Mutating a nanobody against a UspA domain protein

The target is a UspA domain-containing protein from Acidobacteriota.

Target sequence: MEIKDILVPVDFSPSSLRAIEFARSLVEKDGEVYLLHVIDIDFVQRLTDEGFSEPEAATARIRGRAEGLLAEMVDEILKRTPESEPKLETMVVVGKPFAEILRVAADLDFQMIVLATHSRERGHLEELLFGSTAEKVLRGSRVPVIFVPAAD

Starting nanobody, numbered sequentially along the chain: QVQLVESGGGLVQAGGSLRLSCAASGFASGLDLSWWYRQAPGKEREWVAAILSNGNRTWYADSVKGRFTISRDNAKNTVYLQMNSLKPEDTAVYYCNVDGAGPPSDEGDYWGQGTQVTVSA

Backbone model:
């Protein structure tokens, strides 16, 4: 089967860049890699509960920053690998991170999810870390999930 | 305040067409994803179509592929659903949703009141 659409959840860490580049290596040249950032609705709610902003204003500011960071990340990838294909698209949504990742992947018919992982040294051993979002995505996904280790 | 207003529903015979509109207000610019959902009596709400805010990518549920077309007018902050070749099983209340909100809940969801579409045999 030809792989045309890959979803890459992004948290703006350097590991996310590796996940995006890996996804570009898998997808067909006429395919697309979609960078998804989920603004955590619980974080937005805490800011408004603590009186820092009105909900709509807080969401707008966070979204604007997220869109800027995604654009910078795309620019960085294109500097490293300046080919226009496979295409990179960006998406920002608001909700619970694991739930939005699963909804987007399932409803928009993505063929796979590519996630970055973290690493942690334990003495002389390296251990891959799975956050609660990554674990929930793995448990709930109806499509293949690939974890890309941090290269550190 | 965030407001979503769906319109364009009505009664139509099978094989007919309708165009639904969803006007969004109160949001900041940069609506990345817009969605259409529908709910028939006695059934769970189901996803119908989605469009990326730049208009370059659309998605459709299998049950409506080739018959429905989602589109967006960014100047008017409005999302449309053109429904052709309507079938009785398309009868439902149609809802729009923006910015990745999931199914309706008590908190944080941005859903309109919906617009009724009734397709007679």
């Amino acid at each position: 089967m030809e792989i045309k659409d890959i979803l890459v959840p992004v948290d703006f860490s350097p590991s996310s860049l590796r996940a995006i580049e890996f996804a570009r290596s898998l997808v067909e040249k006429d395919g697309e890699v979609y960078l998804l950032h989920v603004i955590d609705i619980d974080f937005v709610q805490r800011l408004t509960d603590e009186g820092f902003s009105e909900p709509e204003a807080a969401t707008a500011r966070i979204r604007g920053r997220a869109e800027g960071l995604l654009a910078e990340m795309v620019d960085e990838i294109l500097k490293r690998t300046p080919e226009s294909e496979p295409k990179l698209e960006t998406m920002v949504v608001v909700g619970k991170p694991f739930a939005e990742i699963l909804r987007v992947a399932a409803d928009l018919d993505f063929q796979m999810i590519v996630l970055a992982t973290h690493s942690r040294e334990r003495g002389h051993l390296e251990e891959l870390l799975f956050g609660s979002t990554a674990e929930k995505v793995l448990r709930g996904s109806r499509v293949p999930v690939i974890f890309v280790p941090a290269a550190d | 305040q965030v407001q979503l207003v769906e319109s364009g529903g009505g009664l139509v015979q099978a094989g007919g067409s309708l165009r639904l509109s969803c006007a969004a207000s109160g949001f900041a610019s940069g609506l990345d994803l817009s969605w259409w959902y529908r709910q028939a009596p006695g059934k769970e709400r189901e996803w119908v179509a989605a469009i990326l805010s730049n208009g370059n990518r659309t998605w459709y549920a299998d049950s409506v592929k080739g018959r429905f077309t989602i589109s967006r007018d960014n100047a008017k902050n409005t999302v449309y659903l053109q429904m052709n070749s309507l079938k009785p099983e398309d009868t439902a209340v149609y809802y729009c949703n923006v910015d990745g909100a999931g199914p309706p809940s008590d908190e944080g969801d941005y859903w309109g009141q919906g617009t009724q579409v009734t397709v007679s045999a």

Every structure and binding outcome here is computed, not measured.

The first design is Gly30Gln/Asp99Glu. In the nanobody's CDR1, Gly30 grazes target Arg63 and Glu67, while Asp99 in CDR3 forms a salt bridge with Arg63 and a backbone hydrogen bond with target Val94. Can this variant out-bind the starting design, our first incumbent?

Prediction: No, it falls short, with no reliable pose. Glutamate keeps the charge but reaches farther, which may misalign the salt bridge, though the bulkier residue at 30 could also be responsible.

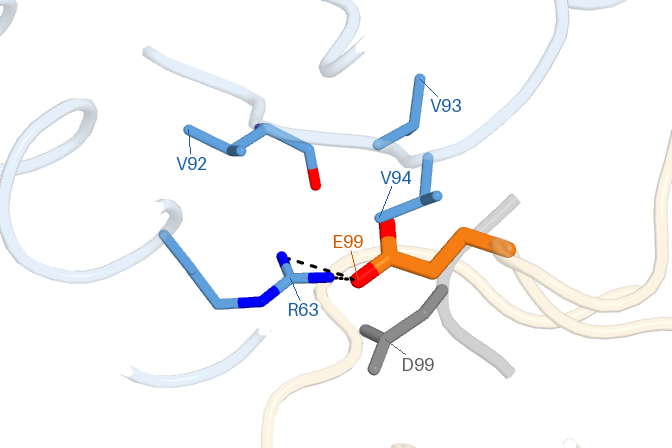
Asp99Glu near target Arg63 and Val94, with the old side chain gray, the new one orange and target residues blue. Dashes in these pictures mark polar contacts in a single prediction; a bond that most other predictions lack is treated as absent in the text.

Next comes Gly30Asp/Leu52Ile/Asn54His/Arg57Lys. Gly30 again lies at the contact's edge. In CDR2, Leu52 rests on target Met91, Asn54 brushes target Glu89, and Arg57 pairs with target Asp5 and hydrogen-bonds to Tyr34. Is binding enhanced?

Prediction: No, it is greatly diminished, and the placement is uncertain. Reshaping several residues facing the target's strands may spoil their fit, but no single mutation can be blamed.

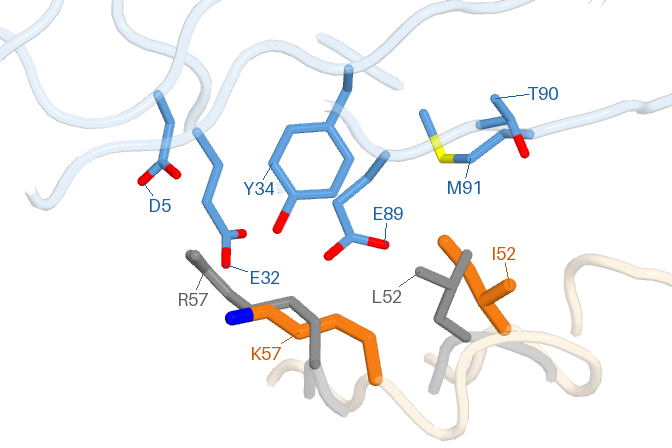
Arg57Lys and Leu52Ile near target Asp5, Tyr34 and Met91.

Consider Ala50Val/Trp59Leu/Ala101Ser/Gly102Pro. Trp59 in CDR2 lies against target Tyr34 and Leu108 and hydrogen-bonds to the Leu108 backbone. Ala50 skims Leu108, while in CDR3 Ala101 skims target Val94 and Gly102 skims Glu100 and Arg103. Does this variant hold on more tightly?

Prediction: Seemingly not; its grip loosens sharply, leaving no trustworthy pose. Leucine lacks tryptophan's broad ring and hydrogen-bond donor, a plausible cause, although proline could also distort CDR3.

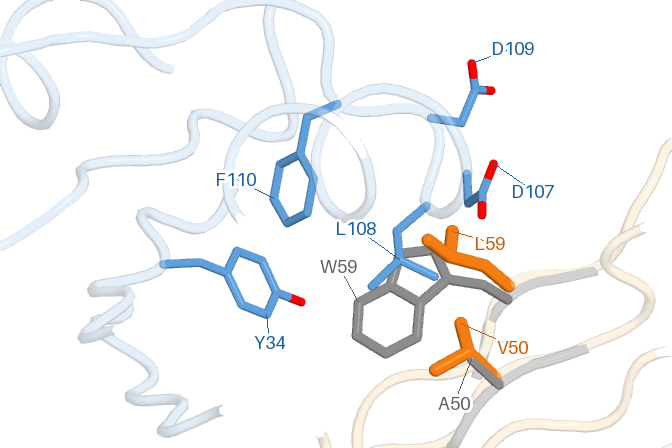
Trp59Leu and Ala50Val laid onto the earlier pose, near target Tyr34 and Leu108.

Asp109Gln changes a CDR3 residue with no lasting target contact. True or false: compared with the incumbent, it changes binding very little?

Prediction: False; binding improves, making this the incumbent. Gln109 hydrogen-bonds to target Glu100 and leans on Arg103. The nanobody's Asn97 also gains a hydrogen bond to Arg103, and its Ala28 meets target Glu56. A neutral amide can probably approach Glu100 where aspartate would be repelled.

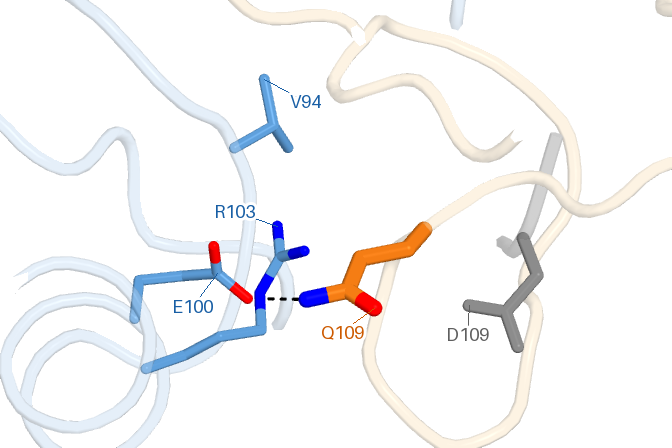
Asp109Gln with target Val94, Glu100 and Arg103.

Leu33, in CDR1, nestles among target Met91, Val93 and Leu108. Can Leu33Arg out-bind the incumbent?

Prediction: No, it falls far short and finds no dependable pose. This patch is hydrophobic, so a charged group would probably give up its water without finding a partner.

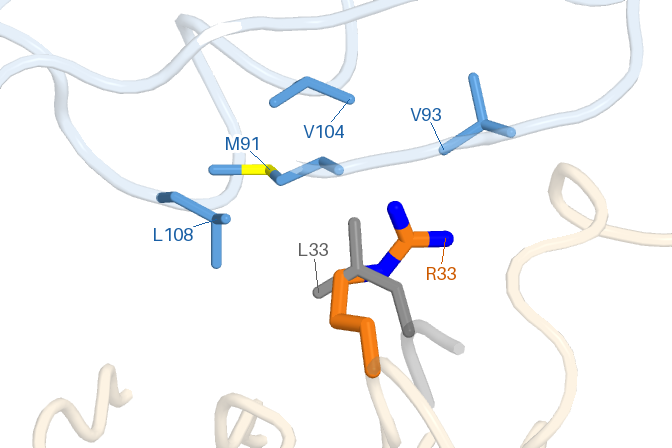
Leu33Arg with target Met91, Val93, Val104 and Leu108.

Now take Ala28Asn/Trp35Tyr/Arg57Lys/Asn97Gly. Ala28 touches target Glu56, and Trp35 spreads across target helix residues Arg103, Val104, Asp107 and Leu108. Arg57 engages target Asp5 and Tyr34, and Asn97 hydrogen-bonds to Arg103. Is binding enhanced?

Prediction: No, it is severely diminished, with no clear docking position. A smaller ring at 35 may cover the helix poorly, and glycine cannot supply the side-chain bond at 97, but these effects are not separated.

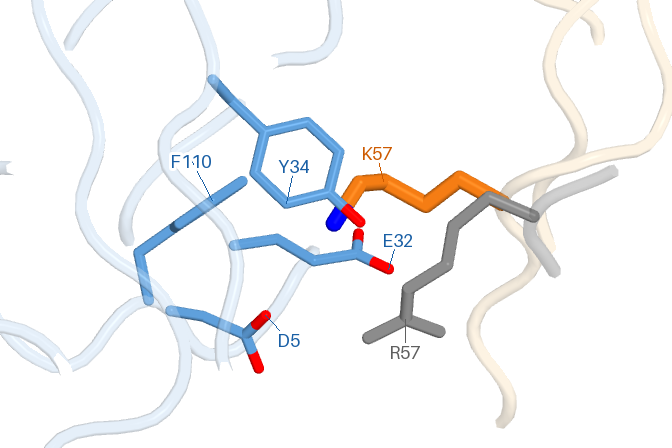
Arg57Lys laid onto the earlier pose, near target Asp5, Glu32 and Tyr34.

Asn97Lys/Gly102Ala/Pro104Gln/Gly108Phe reworks CDR3. Asn97 bonds to target Arg103, and the others make glancing contacts: Gly102 with target Pro55 and Glu56, Pro104 with Gln45, and Gly108 with Ile41, Val94 and Gly95. Does this variant hold on more tightly?

Prediction: Seemingly not; its grip loosens greatly and its pose is unresolved. Lysine may be repelled by Arg103, and replacing glycines and a proline may alter the loop's shape.

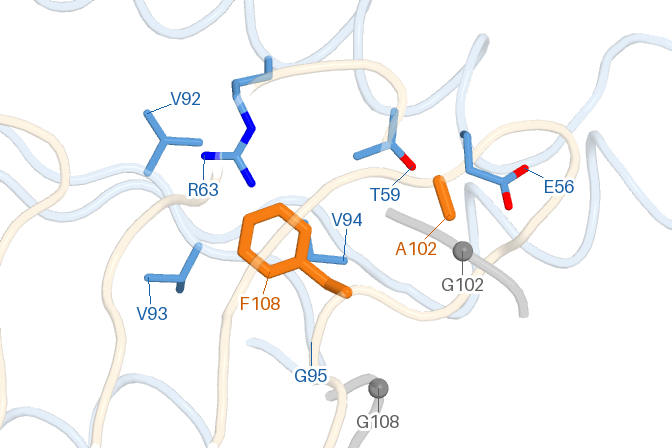
Gly108Phe and Gly102Ala laid onto the earlier pose, near target Glu56, Val94 and Gly95.

In Arg57Lys/Ala101Tyr, the outgoing arginine bonds to target Asp5 and Tyr34, and the alanine sits against target Glu56 and Thr59. True or false: the pair changes binding very little?

Prediction: True, and the incumbent stays. Lys57 only brushes its former partners, while Tyr101 reaches target Val44 and hydrogen-bonds to Thr48. A loss at one site may cancel a gain at the other.

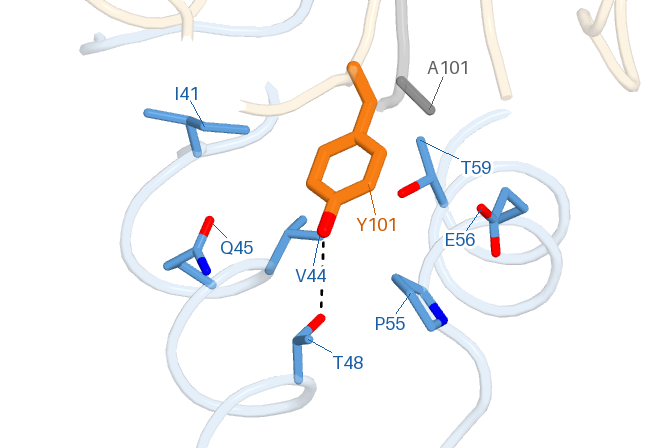
Ala101Tyr near target Val44, Thr48, Glu56 and Thr59.

Ser29Tyr/Ala101Tyr replaces the same alanine, along with a CDR1 serine resting on target Ala60. Can it out-bind the incumbent?

Prediction: Yes, it can, and both mutations carry forward. Tyr29 meets target Glu56. Tyr101 fits against target Ile41, Val44, Gln45 and Pro55, hydrogen-bonding to Gln45 and Thr48, and the nanobody's Glu107 gains a salt bridge to target Lys96. A ring with a hydroxyl seems suited to this partly polar surface, though neither tyrosine is tested alone here.

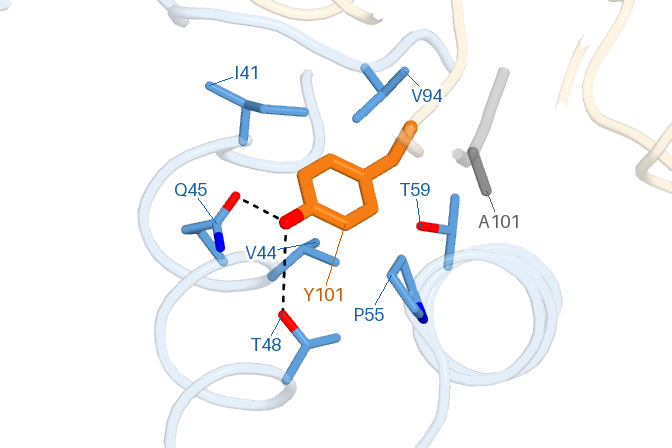
Ala101Tyr near target Ile41, Val44, Gln45, Thr48 and Pro55.

Leu33Glu puts an acid where leucine contacts target Met91, Val93 and Leu108. Is binding enhanced?

Prediction: No, it is strongly diminished, without a credible pose. Since both charges fare badly here, the likely requirement is a nonpolar side chain.

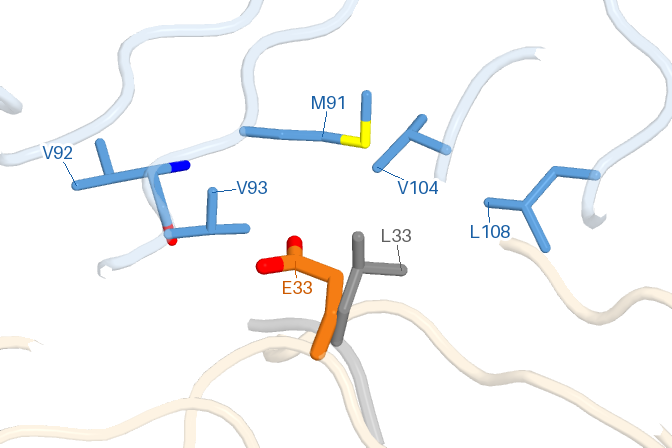
Leu33Glu laid onto the earlier pose, near target Met91, Val93 and Leu108.

Gly30Asp now appears alone, at a glycine that just grazes target Arg63. Does this variant hold on more tightly?

Prediction: Seemingly not; its grip stays similar, so Gly30 remains. Asp30 also only grazes Arg63. Nanobody Tyr29 shifts from Glu56 to Arg63, while Asp32 loses its salt bridge to Arg63 and its packing against target Val92. Position 30 seems too peripheral for the new charge to pay off.

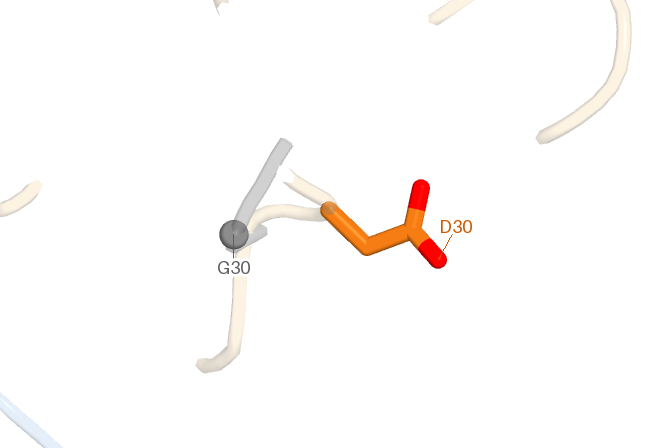
Gly30Asp, with the old binder laid onto the new pose and no target residue near enough to draw.

In the incumbent, Asp99 touches target Val93, lies near the like-charged Glu100 and forms a salt bridge with Arg103. True or false: Asp99Lys changes binding very little?

Prediction: False; binding deteriorates badly, and no pose is convincing. Lysine might have suited Glu100, but it probably turns attraction to Arg103 into repulsion. Together with the earlier glutamate design, this suggests that both charge and length may matter.

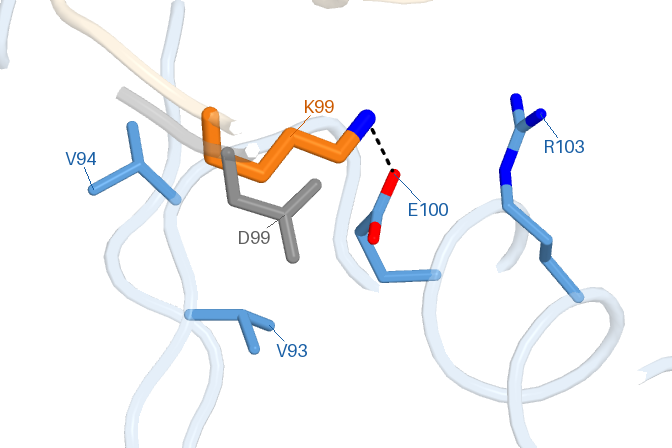
Asp99Lys with target Val93, Val94, Glu100 and Arg103.

Next door in CDR3, Gly100 lightly touches target Ile41 and Val94. Can Gly100Lys out-bind the incumbent?

Prediction: No, it falls short. Lys100 merely brushes Val94 and forms no salt bridge. The contacts explain little, though the loop may need glycine's flexibility.

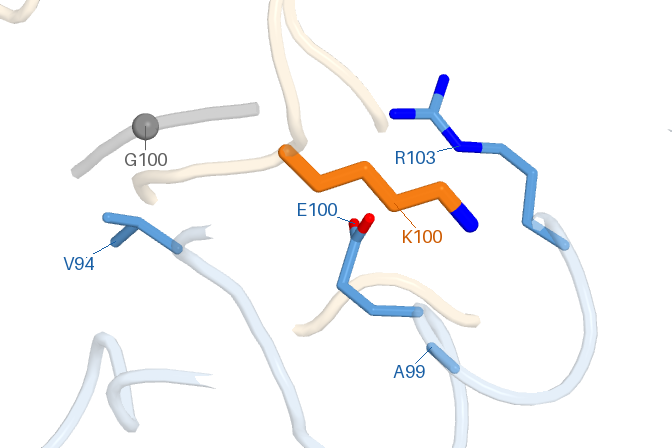
Gly100Lys near target Val94, Glu100 and Arg103, with the old binder laid onto the new pose.

Leu52Ile/Tyr101Ser alters the leucine on target Met91 and the tyrosine that lies among target Ile41, Val44, Gln45 and Pro55 and bonds to Gln45 and Thr48. Is binding enhanced?

Prediction: No, it is diminished. Ile52 keeps Met91 and adds target Tyr34, whereas Ser101 makes no stable contact. Losing the ring is the likelier cause, though the pairing leaves that unproven.

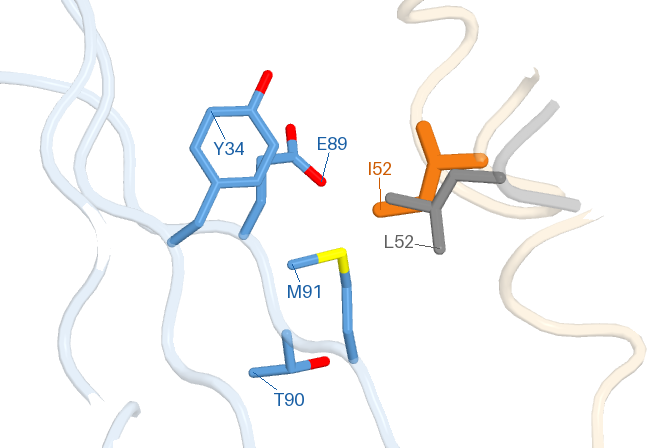
Leu52Ile with target Tyr34, Glu89, Thr90 and Met91.

Tyr29Asn/Leu31Pro/Asp32Ser/Gly55Ser falls mostly in CDR1. Tyr29 lies on target Glu56, and Leu31 skims target Arg63. Asp32 pairs with Arg63 and both touches and hydrogen-bonds to Val92, but sits near the target's acidic Glu67. Gly55, in CDR2, has no steady partner. Does this variant hold on more tightly?

Prediction: Seemingly yes, by a wide margin, and it becomes the incumbent. The new residues touch the target only lightly: Asn29 at Glu67, Pro31 at Arg63, Ser32 at Arg63 and Val92, and Ser55 at Glu89.

The gains appear elsewhere. Nanobody Trp35 hydrogen-bonds to target Asp107, Arg57 adds a salt bridge to Glu32, and Asp99 pairs with Arg63. Meanwhile nanobody Trp47 loses target Leu108, Asn97 loses Arg103, and Asp99 loses Val93. Proline may stiffen CDR1 and serine may relieve repulsion from Glu67, letting the nanobody settle differently, but the credit belongs to the set.

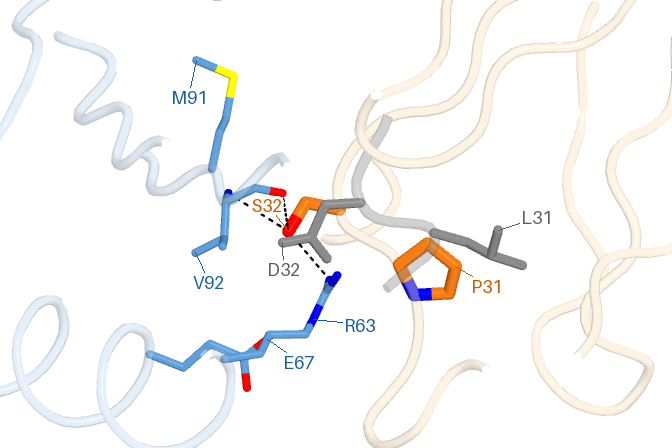
Asp32Ser and Leu31Pro near target Arg63, Glu67 and Val92.

Leu52 now rests on target Tyr34 and Met91, while Glu107 in CDR3 has no persistent contact. True or false: Leu52Asn/Glu107Asp changes binding very little?

Prediction: False; binding deteriorates greatly. Asn52 only skims target Glu89, Thr90 and Met91, and Asp107 still has no partner. Lost hydrophobic packing at 52 is the probable reason, consistent with isoleucine having preserved that packing.

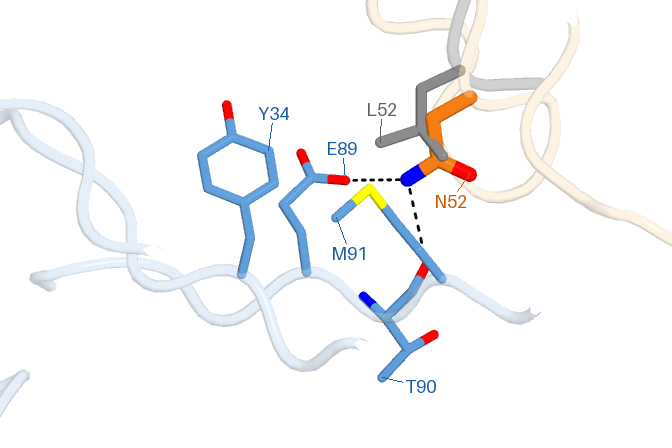
Leu52Asn with target Tyr34, Glu89, Thr90 and Met91.

Asn29Tyr restores tyrosine where asparagine just brushes target Glu67. Can it out-bind the incumbent?

Prediction: No, it falls short. Yet Tyr29 lies against target Ala60 and Arg63 and hydrogen-bonds to the Ala60 backbone, and nanobody Gln1 gains contact with target Glu56. These added contacts do not explain the decline. Tyrosine here was part of an earlier improvement, so its value may depend on the surrounding loop.

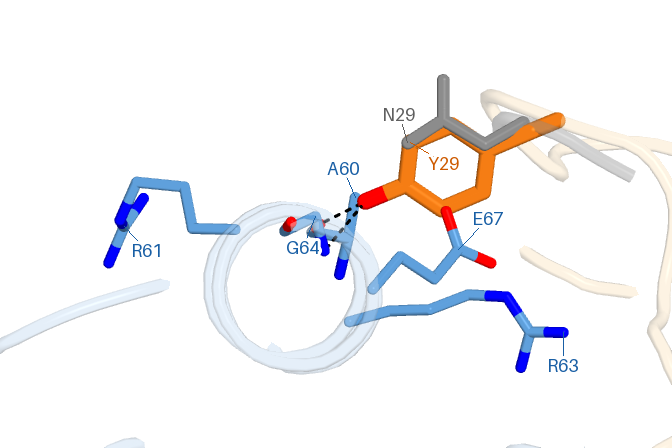
Asn29Tyr near target Ala60, Arg63 and Glu67.

The best design overall is therefore the one produced by Tyr29Asn/Leu31Pro/Asp32Ser/Gly55Ser. Relative to the start it carries Ser29Asn/Leu31Pro/Asp32Ser/Gly55Ser/Ala101Tyr/Asp109Gln, and it is predicted to bind far better, with a confidently modelled interface.

Final sequence: QVQLVESGGGLVQAGGSLRLSCAASGFANGPSLSWWYRQAPGKEREWVAAILSNSNRTWYADSVKGRFTISRDNAKNTVYLQMNSLKPEDTAVYYCNVDGYGPPSDEGQYWGQGTQVTVSA

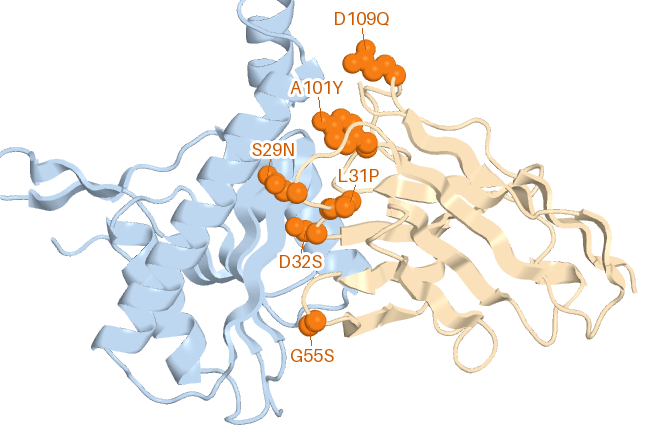
The final complex, with the target pale blue, the nanobody pale orange and side chains that differ from the start as orange spheres.

For this target, the predictions favor a hydrophobic center with polar partners around it. Nanobody Leu33 covers target Met91, Val93 and Leu108, and a nonpolar residue at 52 covers Tyr34 and Met91. Large aromatic rings flank them, with Trp35 along the helix from Arg103 to Leu108 and Trp59 on Tyr34 and Leu108, although neither tryptophan is tested alone.

Around that center, the predictions favor Arg57 facing target Asp5 and Glu32, a short acid at 99 facing Arg63, and neutral glutamine over aspartate at 109. Framework Tyr37 hydrogen-bonds to target Arg103 and Asp107. Tyrosine appears useful at 101, though in the final model it lies against target Val94, so its exact role is uncertain. CDR1 does best with Asn29, Pro31 and Ser32, in company with Ser55 in CDR2.

The predictions argue against either charge at 33, lysine at 99 or 100, probably a polar residue at 52, and tyrosine at 29 in the final loop, despite the extra contacts it makes.